Biochemist: The target is aminodeoxychorismate/anthranilate synthase component II from Sphingomonadaceae, possibly just one domain of it.

Target sequence: MLVDQLLSLGAEVPVVRNDALSVAAALSSDADALLVSPGPAGPEDAGISVPLAAACIAARRPLLGVCLGHQAIALAAGGSVERTLPVHGKTAAVAHDGSGLFERLPSPLTMTRYHSLAVAVPGPDLVANAHSEDGTIMGLRHPAAPVHGVQFHPESVASEQGRDLLENFLRLAA

Starting binder: AREEVFYVYRRRRRRRRRRWLWRATITRVGGGVVVITARPDEYDEDDARFLLRLLASFSNIIILIKIDSRR

In silico complex, binder last:
């Protein structure tokens, strides 16, 4: 169960409550930043992920979207997501422009890909700041809101400098 | 499908008797969104590693992060 997994990570779980998280509740929380994780479904079937991303853009709330979350950000910004040839746990070279999450990181970075959907159109205001060799958009950032997406899995052991990428997000959100 | 909410505490190293609270709100609806509130430690770069572990251990989660502004 999820509680058992949290306990194995060294977290304490002193209280269990049955609450629904709404977009309004997430934004009214005292959180400084939000992160939307990978998931197996498409972004439109992932609860509040798309409307939350839209609200974070509008409110200029720091947000990182990973894989599914990256796709949710693209949809929220008026872009599109399409089915691709599946990639199941293979690494790829990710070339980037050194902006946003990629500040002071080498280019290219080797990253793990695990997806069958990808951003086709990022939306009119988003900047695609990273790509794999096959042209897949691997990174997105909003120019005015601290909202960032990555299609790859920085949490995979095969991904280079995933910790440094997340540290960059935390610094940008502070 | 029912929604479940869990509050999760991550114990900070106790050198200075400070505790950080990690709130996890776990919500599963069809495609499942799980909310985990995380609070990075201003003195401890391990917060990025904790987030990586959460991402590696769970799918369909939203993490709410509190950055300690006290100095």
């Amino acid at each position: 169960m999820l509680v058992d997994q949290l306990l194995s990570l060294g977290a304490e779980v002193p209280v269990v409550r049955n609450d629904a998280l709404s977009v309004a509740a997430a934004l009214s929380s005292d959180a400084d930043a939000l992160l939307v994780s990978p998931g197996p479904a498409g972004p439109e079937d992932a609860g509040i992920s798309v409307p939350l991303a839209a609200a974070c853009i509008a409110a200029r709330r720091p947000l990182l979207g990973v894989c599914l979350g990256h796709q949710a950000i693209a949809l929220a910004a008026g872009g599109s997501v399409e089915r691709t040839l599946p990639v199941h746990g293979k690494t790829a070279a990710v070339a980037h422009d050194g902006s946003g999450l990629f500040e002071r990181l080498p280019s290219p970075l080797t990253m793990t890909r695990y997806h069958s959907l990808a951003v086709a159109v990022p939306g009119p205001d988003l900047v695609a700041n990273a790509h794999s060799e096959d042209g897949t958009i691997m990174g997105l950032r909003h120019p005015a809101a601290p909202v960032h997406g990555v299609q790859f899995h920085p949490e995979s052991v095969a991904s280079e400098q995933g910790r440094d990428l997340l540290e960059n997000f935390l610094r940008l959100a502070a | 499908a029912r929604e479940e909410v869990f509050y999760v505490y991550r114990r900070r190293r106790r050198r200075r008797r400070r505790r950080w609270l990690w709130r996890a709100t776990i919500t599963r609806v069809g495609g499942g969104v799980v909310v985990i509130t995380a609070r990075p430690d201003e003195y401890d770069e391990d917060d990025a590693r904790f987030l990586l572990r959460l991402l590696a251990s769970f799918s369909n989660i939203i993490i709410l992060i509190k950055i300690d502004s006290r100095r």

What does the site look like?

Structural biologist: It includes a target strand running from Asp32 to Val36, the loop after it, and a helix bearing Arg163, Leu166 and Leu170. All structures and binding changes here come from a prediction model's assessment of the interface, not from experiments.

Biochemist: The first binder variant has alanine in place of Val5, tyrosine in place of Phe6, and lysine in place of both Tyr7 and Arg11. What happens?

Structural biologist: The predicted effect is neutral, so the starting design remains the current lead. The pose shifts, and this binder loop loses backbone hydrogen bonds to target Val15 and Arg17 and a salt bridge to target Glu12. Those contacts appear dispensable.

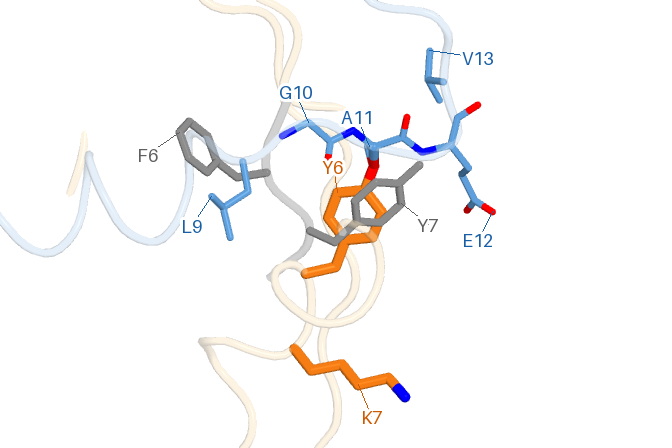
Tyrosine in place of Phe6 and lysine in place of Tyr7 near target Glu12 and Val13, with old side chains gray, new ones orange and target residues blue. These views use one predicted model apiece and draw its polar contacts as dashes; the text follows the consensus of the predictions, so the two can differ.

Biochemist: What about lysine in place of both Arg19 and Leu52, methionine in place of Val33 and phenylalanine in place of Leu54?

Structural biologist: A large predicted loss, with no reliable placement of the binder. In the lead, its Leu52 rests against target Pro154, Arg163 and Leu166. A positive charge may suit that spot poorly, though any of the mutations could contribute.

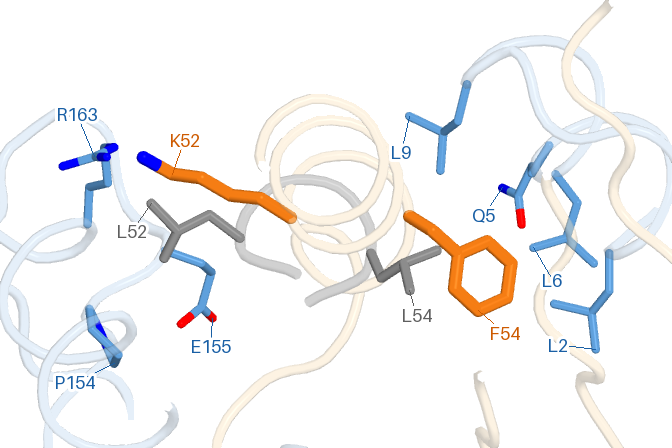
Lysine in place of Leu52 and phenylalanine in place of Leu54, with target Leu6, Pro154 and Arg163.

Biochemist: And aspartate in place of Glu3, tyrosine in place of Arg49, and phenylalanine in place of both Leu54 and Lys66?

Structural biologist: The modelled interface deteriorates sharply, leaving the pose uncertain. Binder Lys66 forms a salt bridge with target Asp32, which phenylalanine cannot replace. That is one plausible cause.

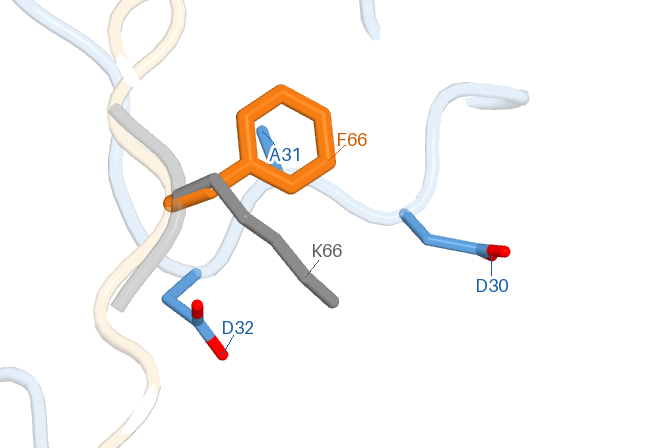
Phenylalanine in place of Lys66 beside target Asp30 and Asp32.

Biochemist: Next is valine in place of Glu3, methionine in place of Leu52, and phenylalanine in place of both Val29 and Ile67.

Structural biologist: This is predicted to boost binding, and it becomes the current lead. Binder position 29, previously without a stable contact, now meets target Val36, Ala46 and Leu68. Binder Phe67 keeps the backbone hydrogen bond to target Asp32 and reaches target Leu170, while the flexible Met52 preserves most of leucine's contacts. Covering more hydrophobic surface probably helps, but the credit is shared.

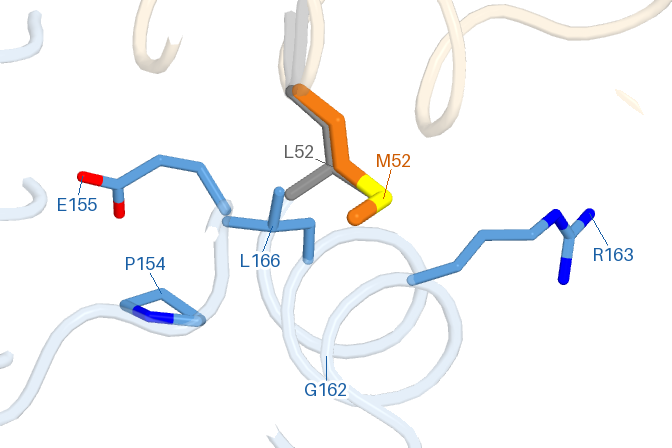
Methionine in place of Leu52 among target Glu155, Arg163 and Leu166.

Biochemist: How about tyrosine in place of both Ala48 and Leu51, histidine in place of Met52 and tryptophan in place of Phe58?

Structural biologist: It is far inferior by the score, and no trustworthy pose emerges. In the lead, binder Ala48 and Met52 lie against target Leu166, Leu51 against target Leu35, and Phe58 against target Leu6. Bulkier or more polar rings may not fit these nonpolar contacts.

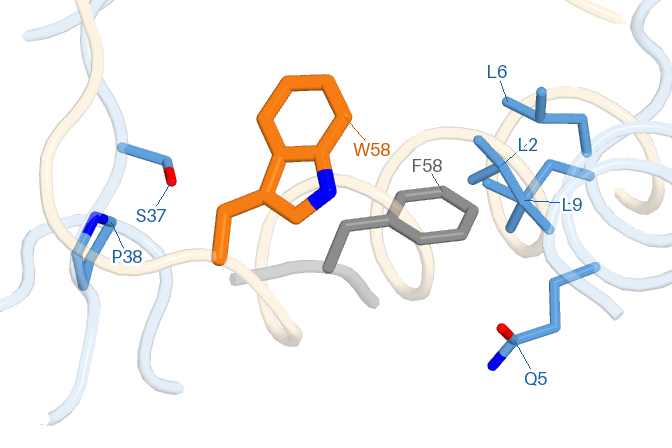
Tryptophan in place of Phe58 near target Leu2, Gln5, Leu6 and Leu9.

Biochemist: Then arginine in place of Glu45, glutamate in place of Arg53 and proline in place of Ser59?

Structural biologist: The predicted effect is negative. Binder Arg45 gains salt bridges to target Asp164 and Glu167, but sits near the like charge of target Arg163. Binder position 53 loses its hydrogen bond to the backbone of target Leu9, and the pose moves. New salt bridges need not mean an overall gain.

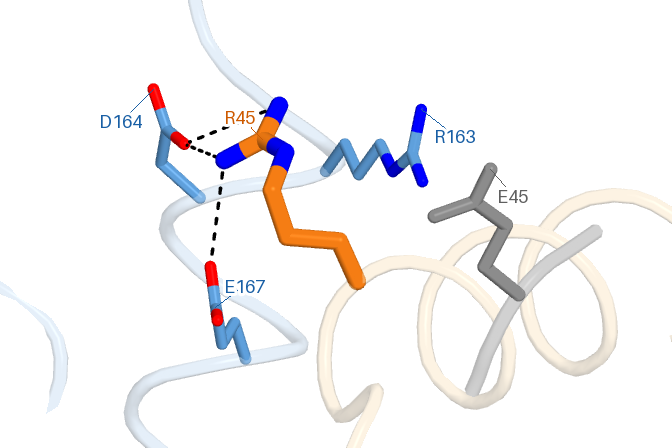
Arginine in place of Glu45 with target Arg163, Asp164 and Glu167.

Biochemist: What of isoleucine in place of Tyr9, phenylalanine in place of both Leu54 and Ile62, and tyrosine in place of Phe67?

Structural biologist: That is predicted to diminish binding greatly, and the binder has no dependable position. The lead's Ile62 nestles against target Ile48 and Leu52, where a ring may be too large. Binder Phe54 has now appeared in three poor variants, though never alone.

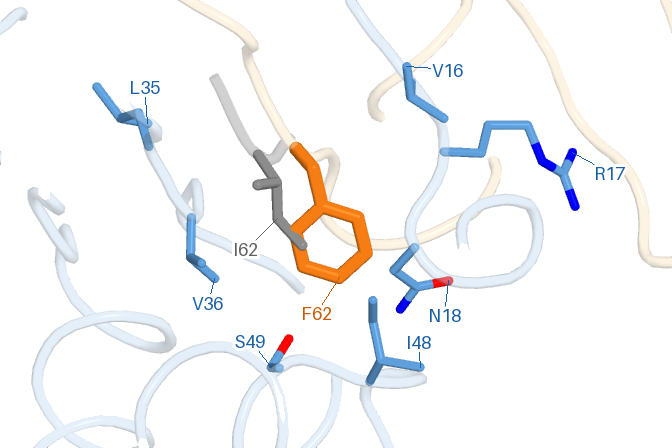
Phenylalanine in place of Ile62 near target Val36 and Ile48.

Biochemist: Suppose we have histidine in place of both Phe6 and Leu55, tyrosine in place of Arg23 and lysine in place of Phe50.

Structural biologist: The predicted loss is large, with the pose unresolved. Binder Leu55 normally lies between target Leu35 and Leu166, likely an awkward home for polar histidine. The mutations also remove binder Arg23, which pairs with target Asp30, and the Phe50 ring, which touches target Leu9.

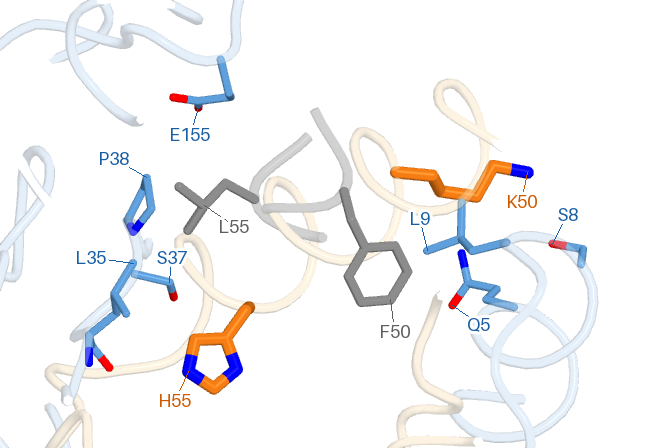
Histidine in place of Leu55 and lysine in place of Phe50, with target Leu9, Leu35 and Glu155.

Biochemist: And asparagine in place of Gly30, phenylalanine in place of Val35, valine in place of Ile62 and proline in place of Leu64?

Structural biologist: It is much inferior by the score, without a credible pose. Binder Leu64 contacts target Leu21, Ala31 and Leu34 from a strand that pairs with the target's backbone. Proline lacks an amide hydrogen and tends to distort strands, making it a reasonable suspect.

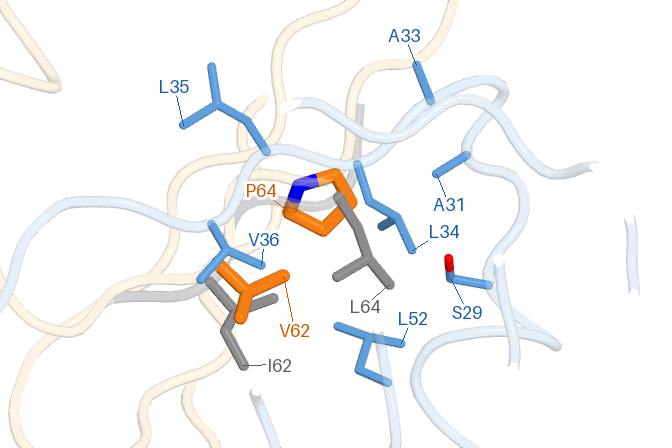
Proline in place of Leu64 and valine in place of Ile62, with target Ala31, Leu34 and Leu52.

Biochemist: What follows from leucine in place of Glu4, valine in place of Gly30 and alanine in place of Ser59?

Structural biologist: The modelled interface deteriorates. These binder loop positions hardly touch the target before or after, so their contacts don't explain it. The pose does shift, and binder Arg23 and Asp46 lose salt bridges to target Asp30 and Arg163, although binder Glu45 picks up the latter.

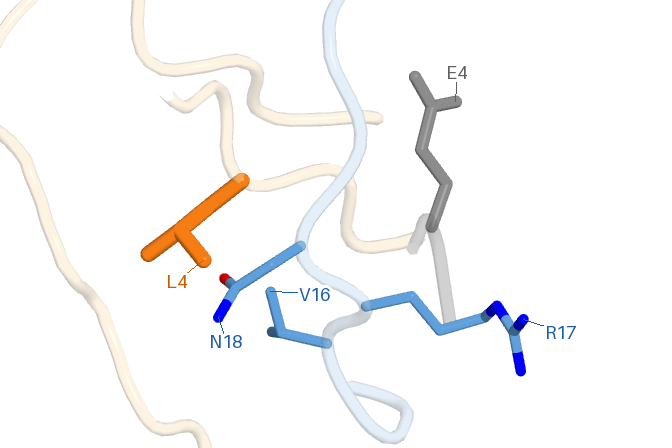
Leucine in place of Glu4 with target Val16, Arg17 and Asn18.

Biochemist: Now phenylalanine in place of Thr27, proline in place of Ser59 and alanine in place of Ile61.

Structural biologist: A predicted gain, making this the current lead. Binder Phe27 offers a larger nonpolar face to target Leu21, which threonine also touched. Binder Ala61 keeps both hydrogen bonds to target Ser37, since they use its backbone. As the pose adjusts, binder Leu55 reaches target Val66 and the Phe58 backbone bonds to target Ser37. Binder Pro59 also appeared in an inferior variant, so it is no guarantee of a gain.

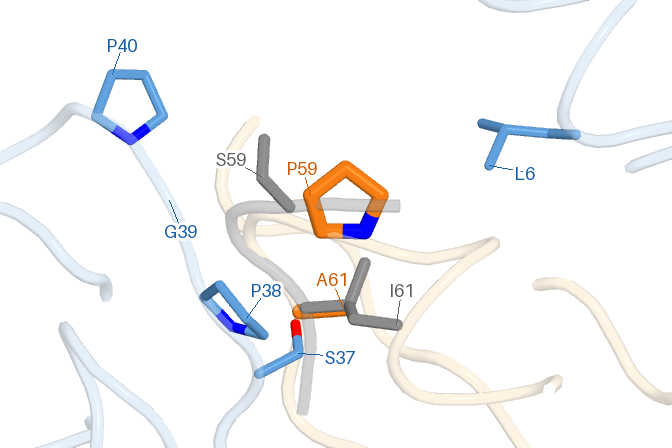
Alanine in place of Ile61 and proline in place of Ser59 beside target Ser37 and Pro38.

Biochemist: How does it fare with glutamine in place of Glu4, proline in place of Arg49, isoleucine in place of Leu51 and alanine in place of Leu55?

Structural biologist: The predicted effect is strongly negative. In a shifted pose, binder position 51 loses target Leu35, Leu166 and Leu170, and Ala55 only grazes a patch that leucine covered. This suggests that the helix needs side chains of the right reach and shape. Proline may also disturb the helix itself.

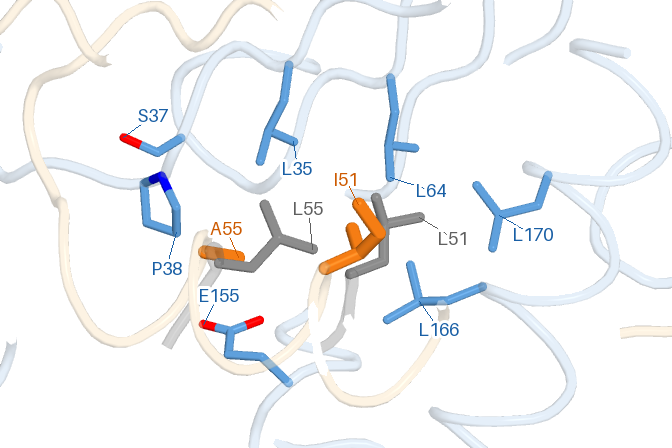
Alanine in place of Leu55 and isoleucine in place of Leu51, with target Leu35, Leu166 and Leu170.

Biochemist: What about tyrosine in place of Phe6, histidine in place of Tyr43, isoleucine in place of Ala48 and aspartate in place of Lys66?

Structural biologist: It is predicted to diminish binding substantially. Binder Ile48 adds a contact with target Leu170, but Asp66 swaps the salt bridge to target Asp32 for a like-charge pairing. Repulsion is a likely contributor, and both variants lacking Lys66 fare badly.

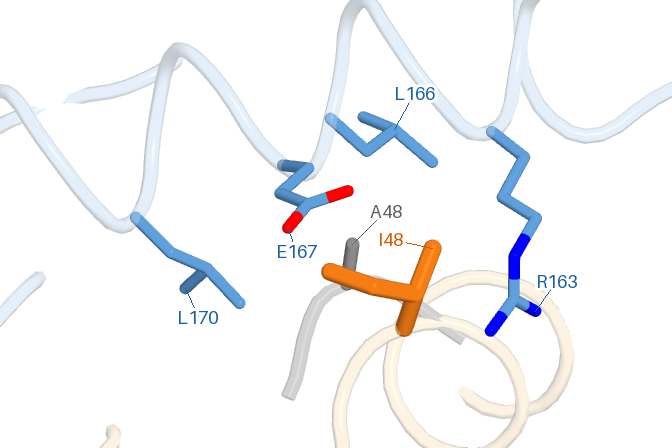
Isoleucine in place of Ala48 against target Arg163, Leu166, Glu167 and Leu170.

Biochemist: And isoleucine in place of both Glu4 and Ala61, serine in place of Arg28 and glutamine in place of Leu51?

Structural biologist: The modelled interface deteriorates severely, and the binder cannot be placed with confidence. Earlier leads tolerate Ile61, so suspicion falls more on binder Gln51, a polar amide where leucine met target Leu35, Leu166 and Leu170.

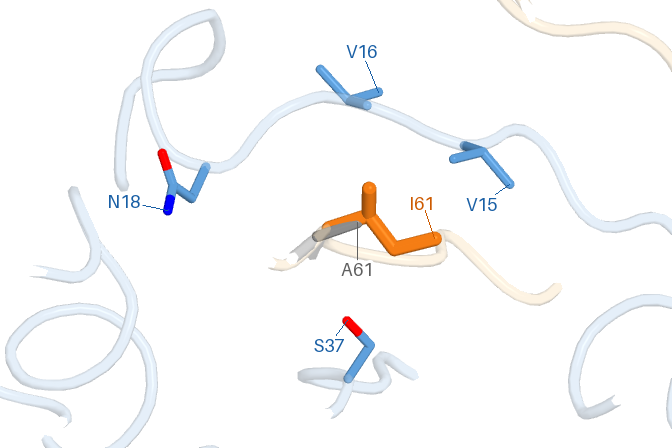
Isoleucine in place of Ala61 with target Val16, Asn18 and Ser37.

Biochemist: Next comes arginine in place of both Phe6 and Glu45, proline in place of Tyr43 and glycine in place of Asp47.

Structural biologist: This variant is superior by the score and takes over as the current lead. Binder position 6 gives up target Ala11, and none of the new residues makes a firm contact; Arg45 merely brushes target Arg163 and Glu167. The pose shifts and binder Leu51 gains target Phe169, so the benefit may be indirect.

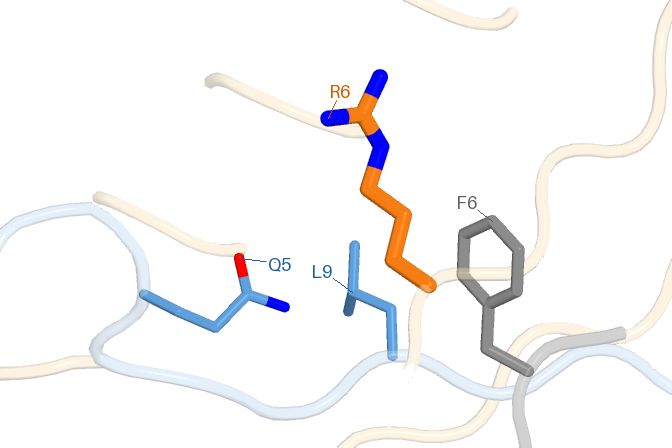
Arginine in place of Phe6 with target Gln5 and Leu9.

Biochemist: And isoleucine in place of Val33, arginine in place of both Ala38 and Asp41, and leucine in place of Phe50?

Structural biologist: A large predicted loss. Binder Ile33 now meets target Val16, the other mutated positions stay clear of the target, and binder Leu51 loses target Phe169. These small contact changes do not account for so big a drop.

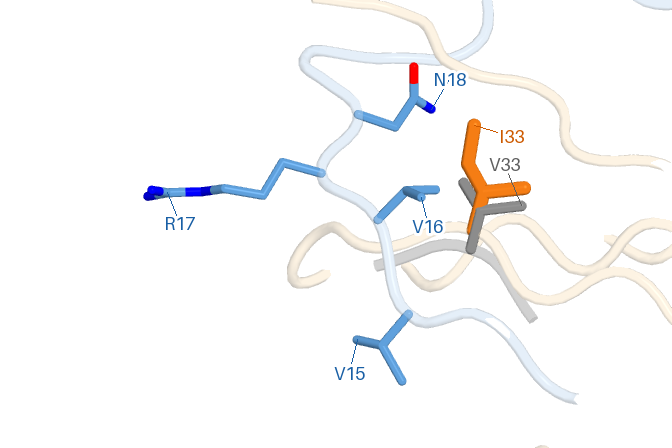
Isoleucine in place of Val33 near target Val16 and Arg17.

Biochemist: Which design is best overall?

Structural biologist: The lead that introduced Arg6, Pro43, Arg45 and Gly47. It also carries Val3, Phe29, Met52 and Phe67 from the first gain, and Phe27, Pro59 and Ala61 from the second. It is far superior to the start by the score, with a confidently modelled interface.

Its sequence: ARVEVRYVYRRRRRRRRRRWLWRATIFRFGGGVVVITARPDEPDRDGARFLMRLLASFPNAIILIKFDSRR

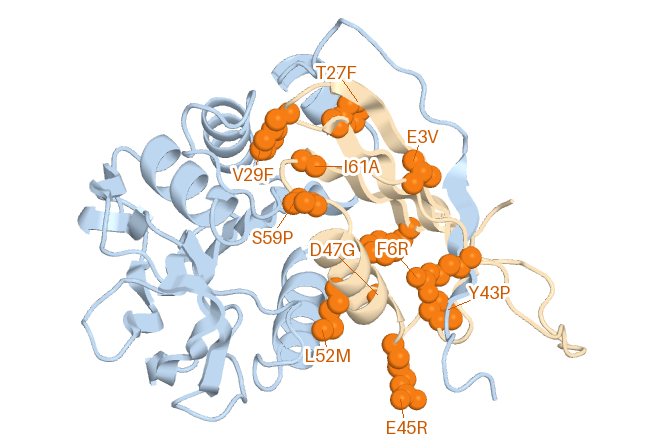
The final complex, with the target pale blue, the binder pale orange and side chains that differ from the start as orange spheres.

Biochemist: So what does this target want from a binder?

Structural biologist: The predictions favor a binder strand, positions 61 to 67, whose backbone bonds to target Asp32, Ala33, Leu35 and Ser37. It carries aliphatic Ile62 and Leu64, with positive Lys66 facing target Asp32. Alongside, a binder helix sets small Ala48 and nonpolar Leu51, Met52 and Leu55 against the patch around target Leu35, Leu166 and Leu170. Binder phenylalanines 27, 29 and 67 cover target Leu21, Leu68 and Leu170, respectively.

Since the mutations come in groups, the warnings are inferences. The predictions disfavor polar residues at binder positions 51, 52 and 55, shortening Leu55, proline within the pairing strand, and a negative charge opposite target Asp32.